The starting design was a helical minibinder of 72 residues, modelled against a phosphohistidine phosphatase from Planctomycetota. All structures were computer-generated, and effects on binding were estimated from them rather than measured.

Target: MRLLLFRHGIAEPGTTNQPDDLRPLTPLGLTRSALAAQGLSRFIDRPQAILTSSKTRAAQTAAFIGDTFDLAPEFCDPLTNGPTKKIIKFLQARPENDILIVGHEPYLSELISILCFPKARSNAVELKKASCALIEAPIRKNEPALPSTSGILHWILPPRALRQLAGET

Starting design: MSEDEEDEVRELYGNPWIEKVIRLRREGRREEVLKRLRFLLRVLERLGERAAEYVSPEIRRELEEILRELGR

In silico complex, binder last:
Amino acid sequence: MRLLLFRHGIAEPGTTNQPDDLRPLTPLGLTRSALAAQGLSRFIDRPQAILTSSKTRAAQTAAFIGDTFDLAPEFCDPLTNGPTKKIIKFLQARPENDILIVGHEPYLSELISILCFPKARSNAVELKKASCALIEAPIRKNEPALPSTSGILHWILPPRALRQLAGET
Amino acid sequence: MSEDEEDEVRELYGNPWIEKVIRLRREGRREEVLKRLRFLLRVLERLGERAAEYVSPEIRRELEEILRELGR
């Protein structure tokens, strides 16, 4: 399976009056997520599906990606709160072989470690906000067992690189 | 939808998300319109009172009407 892992954009800080899951993207986060989505579309082919955490900051990020690729995002509950093994099970049940996911740390870094680097720390690979990684995930469809650890990390594009692909100077 | 109504909707919304909904609806792509509207309106719901910072109340009502009409 081709798996693109996109970390949500820059969000407002937590406050005592705002639930964490409702924190939206900042104005800068909106601008940079839109540019990162555009840059990504100039670098990769259209995925077959976009899955997102239900947290506001992730859903807003997925909306830009979906607009750019002309593809409606879908909510994926395990991307919201984990655990990472439930993300893998959710992906195993999907019919697509080419999926972009929008989510959060630590789950995205854990997913890369579990699938590609079984002996590394779960946080050895880190994604900045509005960055994207591409892995070849050893995920088999409708398989009851968890996948092997033979995945390949192809690349990580930091957020500024994605924006430069969109034409930001 | 008449040509004049389509032009008014474009001018009223002026937003890439909304323009795509209008285009897909005109092309008769009902399920794609429904899927996109359900996602967009869910995001606006999560924004609560702040939804107006992203989409005017008038535009939101129009999107909700389209969803109700096509979801029948």

The binder's second helix supplied most of the interface, with F39 resting against target T52, A59, A63, P73 and F75. Basic side chains around it paired with target acids, while the first and third helices added further contacts.

## Variant 1

R36->L/Y54->K replaced an arginine paired with target D70 and a tyrosine lying against target L30. Predicted affinity was far lower, and no reliable pose emerged. Leucine cannot form the salt bridge and lysine lacks the ring, so either loss may have mattered.

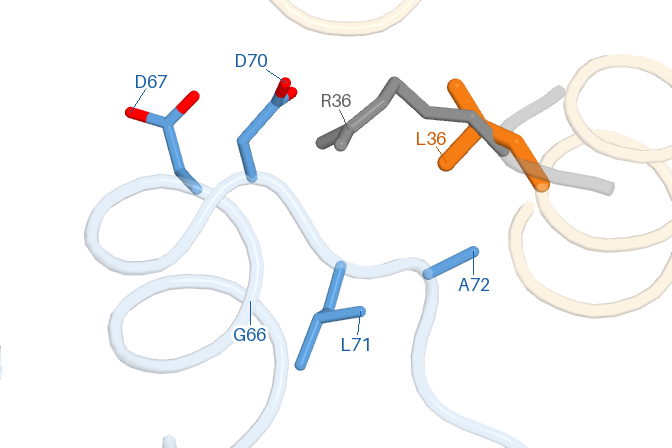
R36->L near target D67, D70 and A72, with the old side chain gray, the new one orange and target residues blue. Here and below, any dashes link polar atoms that lie close in one sampled model; the description keeps to bonds found in a majority of the models.

## Variant 2

In R46->T/R50->A, the old R46 had paired with target D21, touched L22 and S54, and hydrogen-bonded to the backbone; R50 had paired with target E12. The variant was predicted to bind much worse and had no dependable placement. The short, neutral substitutes probably could not stand in for either arginine.

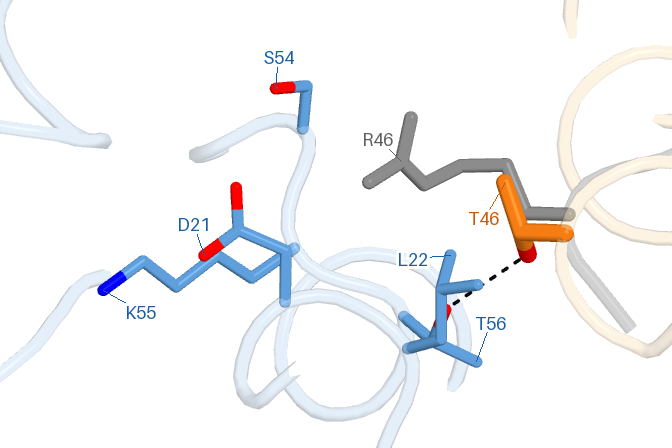
R46->T near target D21, L22 and S54.

## Variant 3

R36->K/F39->R altered the partner of target D70 and the ring seated among target A59, A63, P73 and F75. It came out far behind in the prediction, without a credible pose. A charge on that mostly nonpolar patch was a plausible cause, though untested alone.

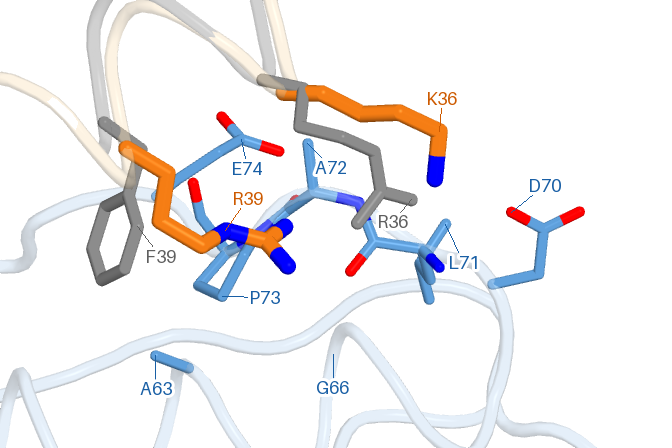
R36->K/F39->R near target A63, D70 and P73.

## Variant 4

R23->K/L47->I changed an arginine with no stable target contact and a leucine touching target T56. Predicted affinity fell sharply. K23 stayed uninvolved and I47 touched target Q60 instead, a small shift that did not explain so large a drop.

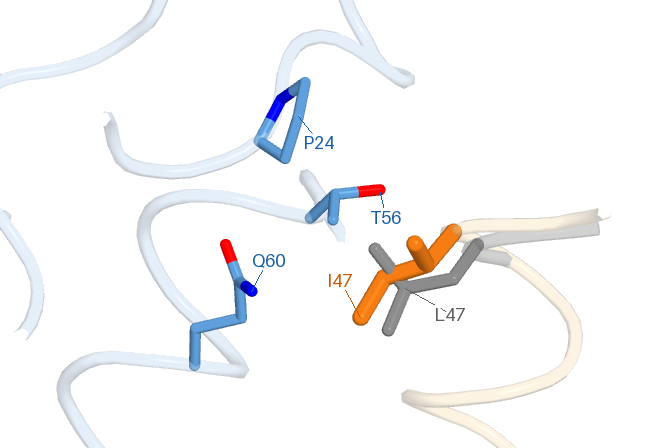
L47->I near target T56 and Q60.

## Variant 5

V43->Y/R46->Y put tyrosines in place of a valine touching target A59 and the arginine paired with target D21. Binding was predicted to be much worse, and the binder found no convincing position. Loss of the arginine's charge or crowding by the rings could have been responsible.

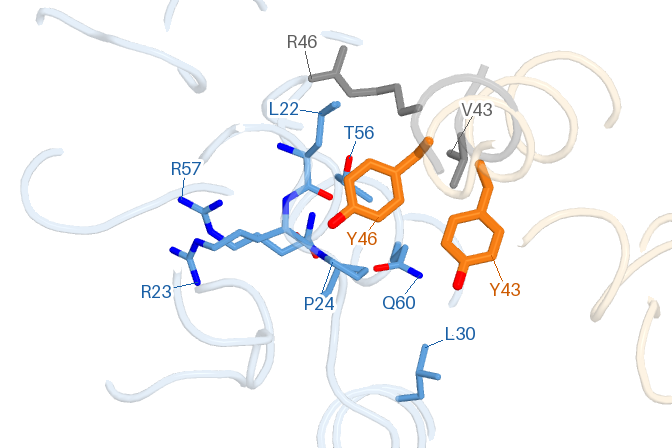
V43->Y/R46->Y near target L22, T56 and Q60.

## Variant 6

K20->M/K35->R/R46->K/R50->K changed the salt-bridge partners of target D67, E74, D21 and E12, respectively. This variant finished far behind the template, the best design so far, in the prediction. It moved to a different pose, with M20 against target C116 and F117, K46 against target F43, and K50 near the target's C-terminus. Keeping most of the charges evidently did not preserve the original site.

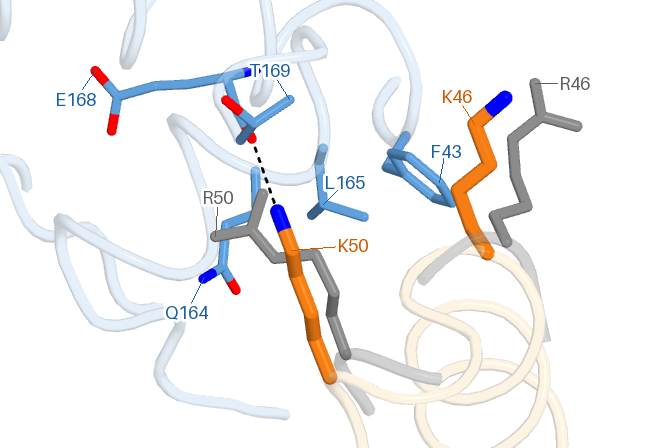
R46->K/R50->K near target F43, Q164 and E168.

## Variant 7

W17->R/V43->F replaced a tryptophan lying against target A63 and D67, and the valine at target A59. Predicted affinity was higher, and this variant became the template. R17 still touched A63 and formed a salt bridge with D67, while F43 reached target T56 and Q60. Charge complementarity and fuller packing may both have helped, although binder K35 lost its pairing with target E74.

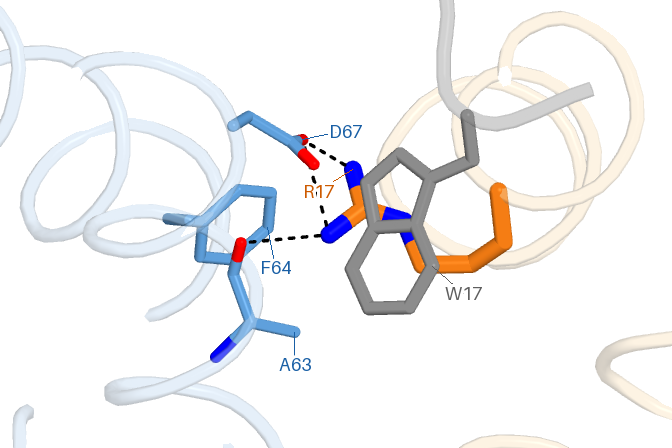
W17->R near target A63, F64 and D67.

## Variant 8

E6->K/L12->R/Y13->F/R42->E came next. E6 had no lasting contact, L12 touched target L30, Y13 touched target L30, Q60, A63 and F64, and R42 lay against target F75. The variant was predicted to bind better, and all four replacements were kept. R12 hydrogen-bonded to T31 and the L30 backbone of the target, F13 retained Q60 and A63, E42 retained F75, and K6 remained free. The new hydrogen bonds might have contributed, but no replacement was isolated.

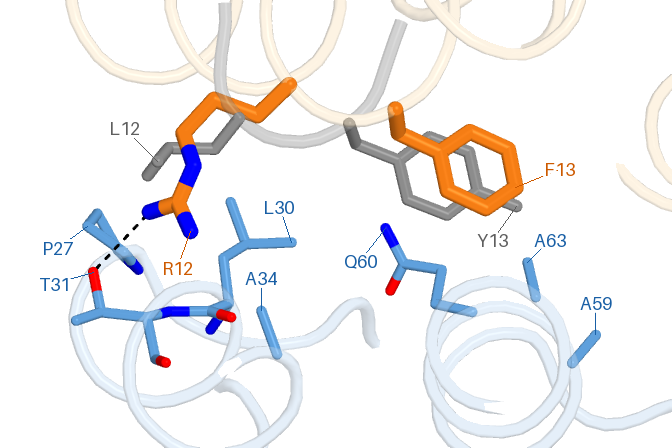
L12->R/Y13->F near target L30, T31, Q60 and A63.

## Variant 9

L24->K/I59->V changed two residues that did not steadily touch the target. Predicted affinity was much lower. Neither new side chain made a lasting contact, and binder R12 lost its hold on target L30. An indirect effect on the binder's helix packing was possible.

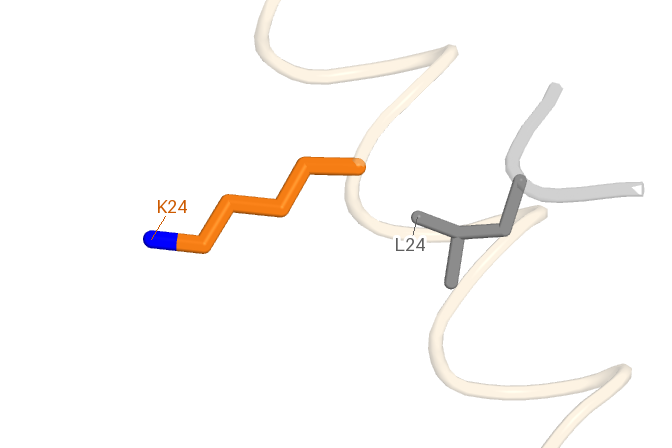
L24->K, with no target residue close enough to draw.

## Variant 10

R12->H/R36->K replaced arginines engaging target L30 and T31, and target D70 and A72, respectively. The pair came out behind in the prediction. H12 only grazed target F64, and K36 kept the D70 salt bridge but lost A72. The shorter side chains probably could not reproduce the arginines' contacts.

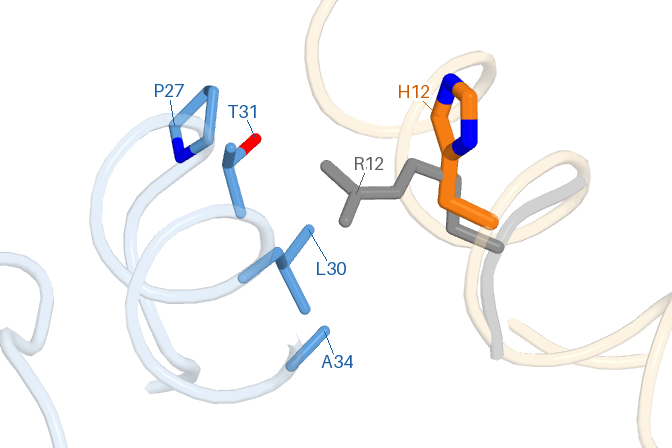
R12->H near target L30 and T31.

## Variant 11

In E8->D/F39->M/E42->Q/Y54->F, the old E8 and Y54 had only brushed the target, whereas F39 occupied the patch around target A59, P73 and F75, and E42 touched F75. The variant was predicted to bind far worse, with no trustworthy pose. Exchanging the flat ring of F39 for flexible methionine was one likely cause among the four.

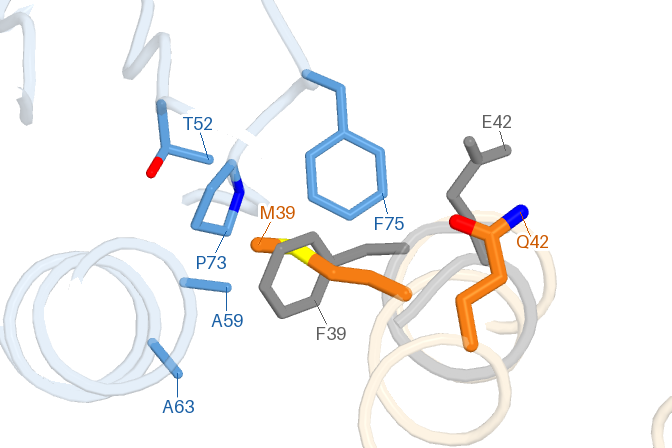
F39->M/E42->Q near target A59, P73 and F75.

## Variant 12

E11->R/P16->G altered two first-helix positions lacking stable target contacts. It came out ahead in the prediction and became the template. Neither new residue engaged the target, but binder R10 gained a salt bridge with target E12, M1 reached target P27 and F13 reached target F64, while R12 left target L30. Removing the proline or changing the charge may have repositioned this helix.

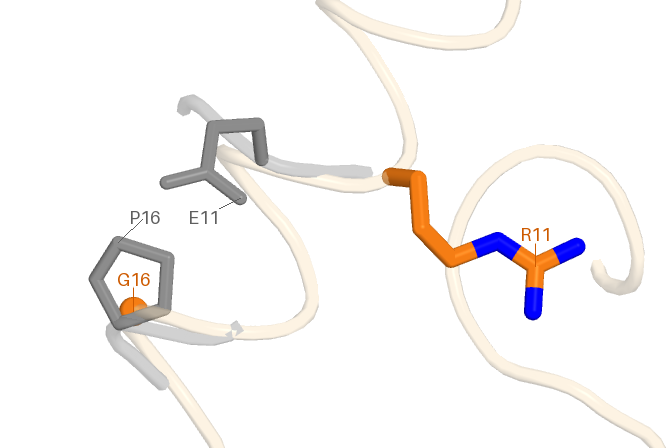
E11->R/P16->G, with no target residue close enough to draw.

## Variant 13

F13->Y/R17->W/K20->Q/E42->R changed the ring against target Q60, A63 and F64, the partners of target D67 and D70, and a neighbor of target F75. Predicted affinity was lower. Y13 shifted toward target L30, T31 and A34, W17 spread over target L30, Q60, A63 and F64, Q20 touched D67, and R42 kept F75. The added aromatic packing apparently did not offset the salt bridges lost at positions 17 and 20.

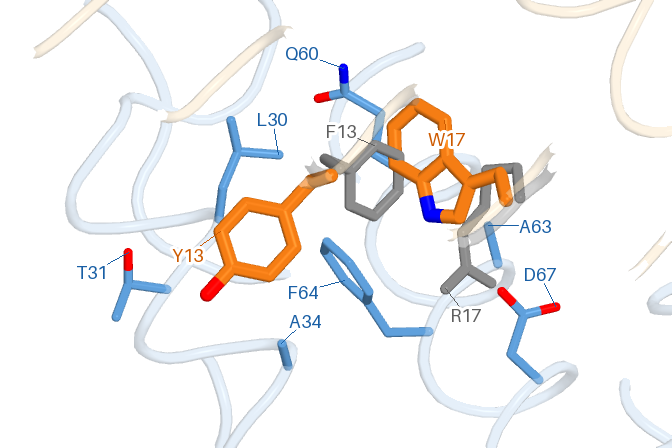
F13->Y/R17->W near target L30, Q60, F64 and D67.

## Variant 14

E8->A/L24->K replaced two residues without persistent target contacts. Predicted affinity was essentially unchanged, and the template was retained. A8 stayed free and K24 paired with target D70, but binder K20 lost that same partner and R10 lost target E12, so the changes may have cancelled. The tolerance of K24 here cast suspicion on I59->V in variant 9, although the templates differed.

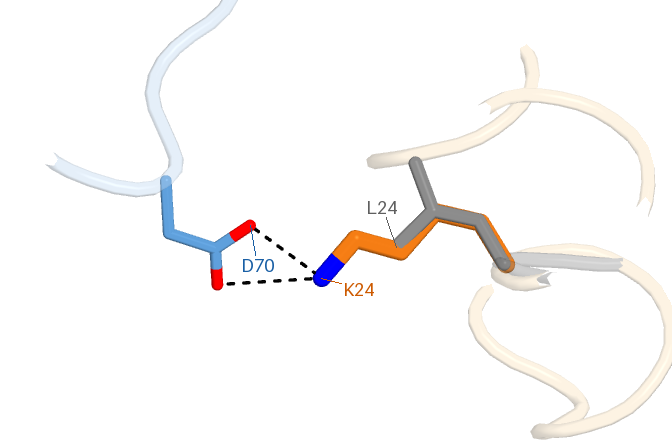
L24->K near target D70.

## Variant 15

L24->K/E32->K introduced lysines at two positions that had no regular target partner. The prediction put it far behind. Both paired with target D70, which binder K20 again lost, and K32 also approached the target's own R46. Given variant 14, K32 was the likelier cause, perhaps through repulsion from that arginine and crowding of positive charge.

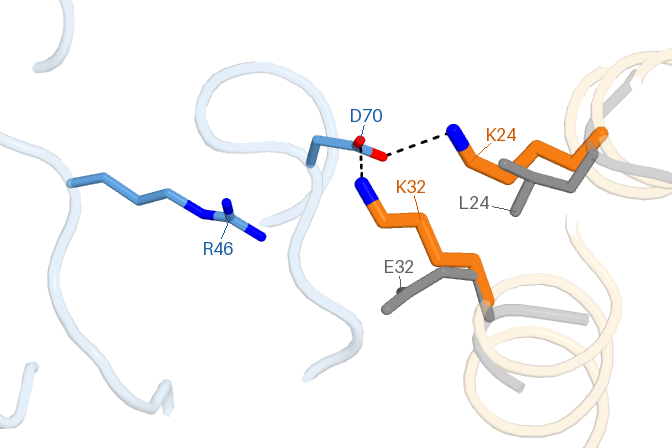
L24->K/E32->K near target R46 and D70.

## Variant 16

E42->K/R50->F replaced residues touching target F75 and L22, respectively. The variant was predicted to bind about as well as the template and was not carried forward. K42 kept F75, and F50 kept L22 while adding target P19. Both sites seemed to accept nonpolar contact from quite different side chains.

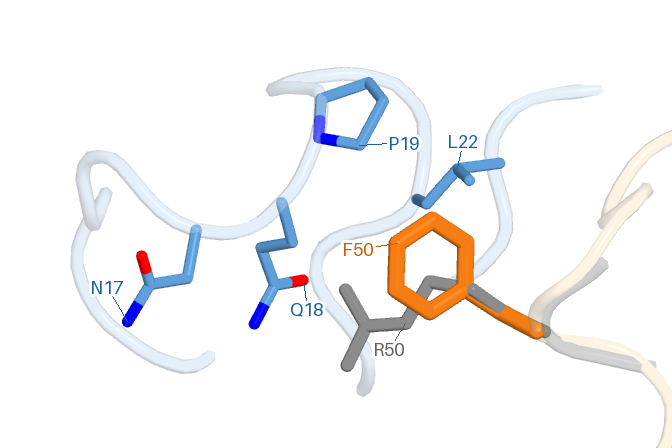
R50->F near target P19 and L22.

## Variant 17

R10->N/F13->Y/K20->W/R46->E changed the ring against target Q60, A63 and F64, along with three basic residues. R10 had engaged target E12 and Q18, K20 target D70, and R46 target S54, F75 and D77. Predicted affinity dropped steeply, and no pose could be assigned reliably. Losing these salt bridges and placing a glutamate near D77 probably worked against the acidic surface.

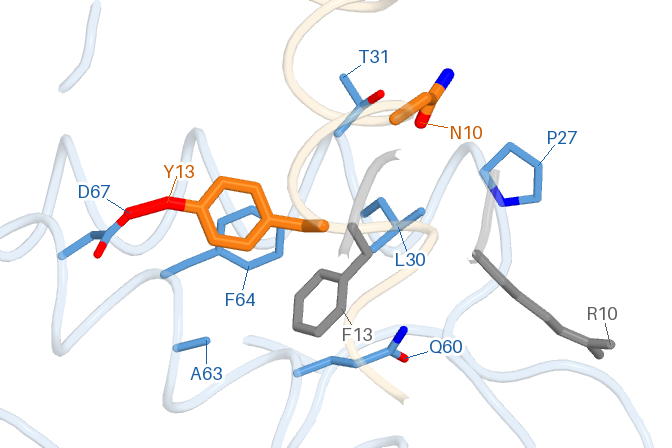
R10->N/F13->Y near target L30, Q60 and F64.

## Final design and target preferences

Variant 12 was the best overall, carrying E6->K/E11->R/L12->R/Y13->F/P16->G/W17->R/R42->E/V43->F. It was predicted to bind far better than the starting design, with a confidently modelled interface.

Final design: MSEDEKDEVRRRFGNGRIEKVIRLRREGRREEVLKRLRFLLEFLERLGERAAEYVSPEIRRELEEILRELGR

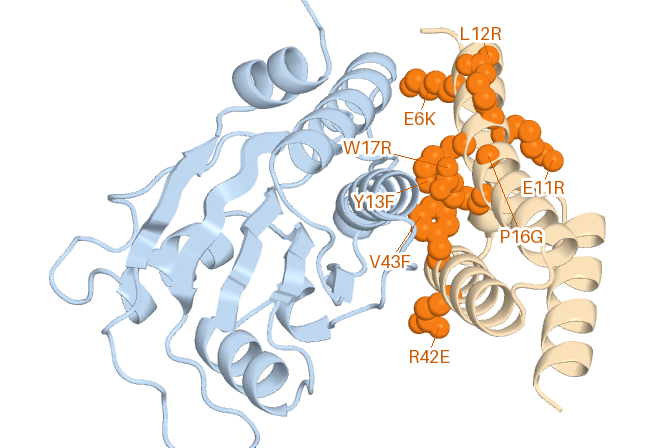
The final complex, with the target pale blue, the binder pale orange and side chains that differ from the start as orange spheres.

The predictions favored an aromatic core bordered by basic residues, although replacements were always tested in groups. The preferred core had phenylalanine at binder position 39 against target A59, P73 and F75, at 43 against T56, A59 and Q60, and at 13 against Q60, A63 and F64.

Around it, long, positively charged side chains were favored: binder R10 at target E12, R17 at D67, R36 at D67 and D70, K20 and R29 at D70, and R46 at S54 and D77. Binder positions 42 and 50 appeared more permissive.

The predictions argued against replacing binder R36, F39 or R46, since every variant that did so fell behind, even with lysine for arginine. They also showed no benefit from further lysines around target D70, particularly near target R46, and suggested caution with conservative changes away from the interface, such as I59->V.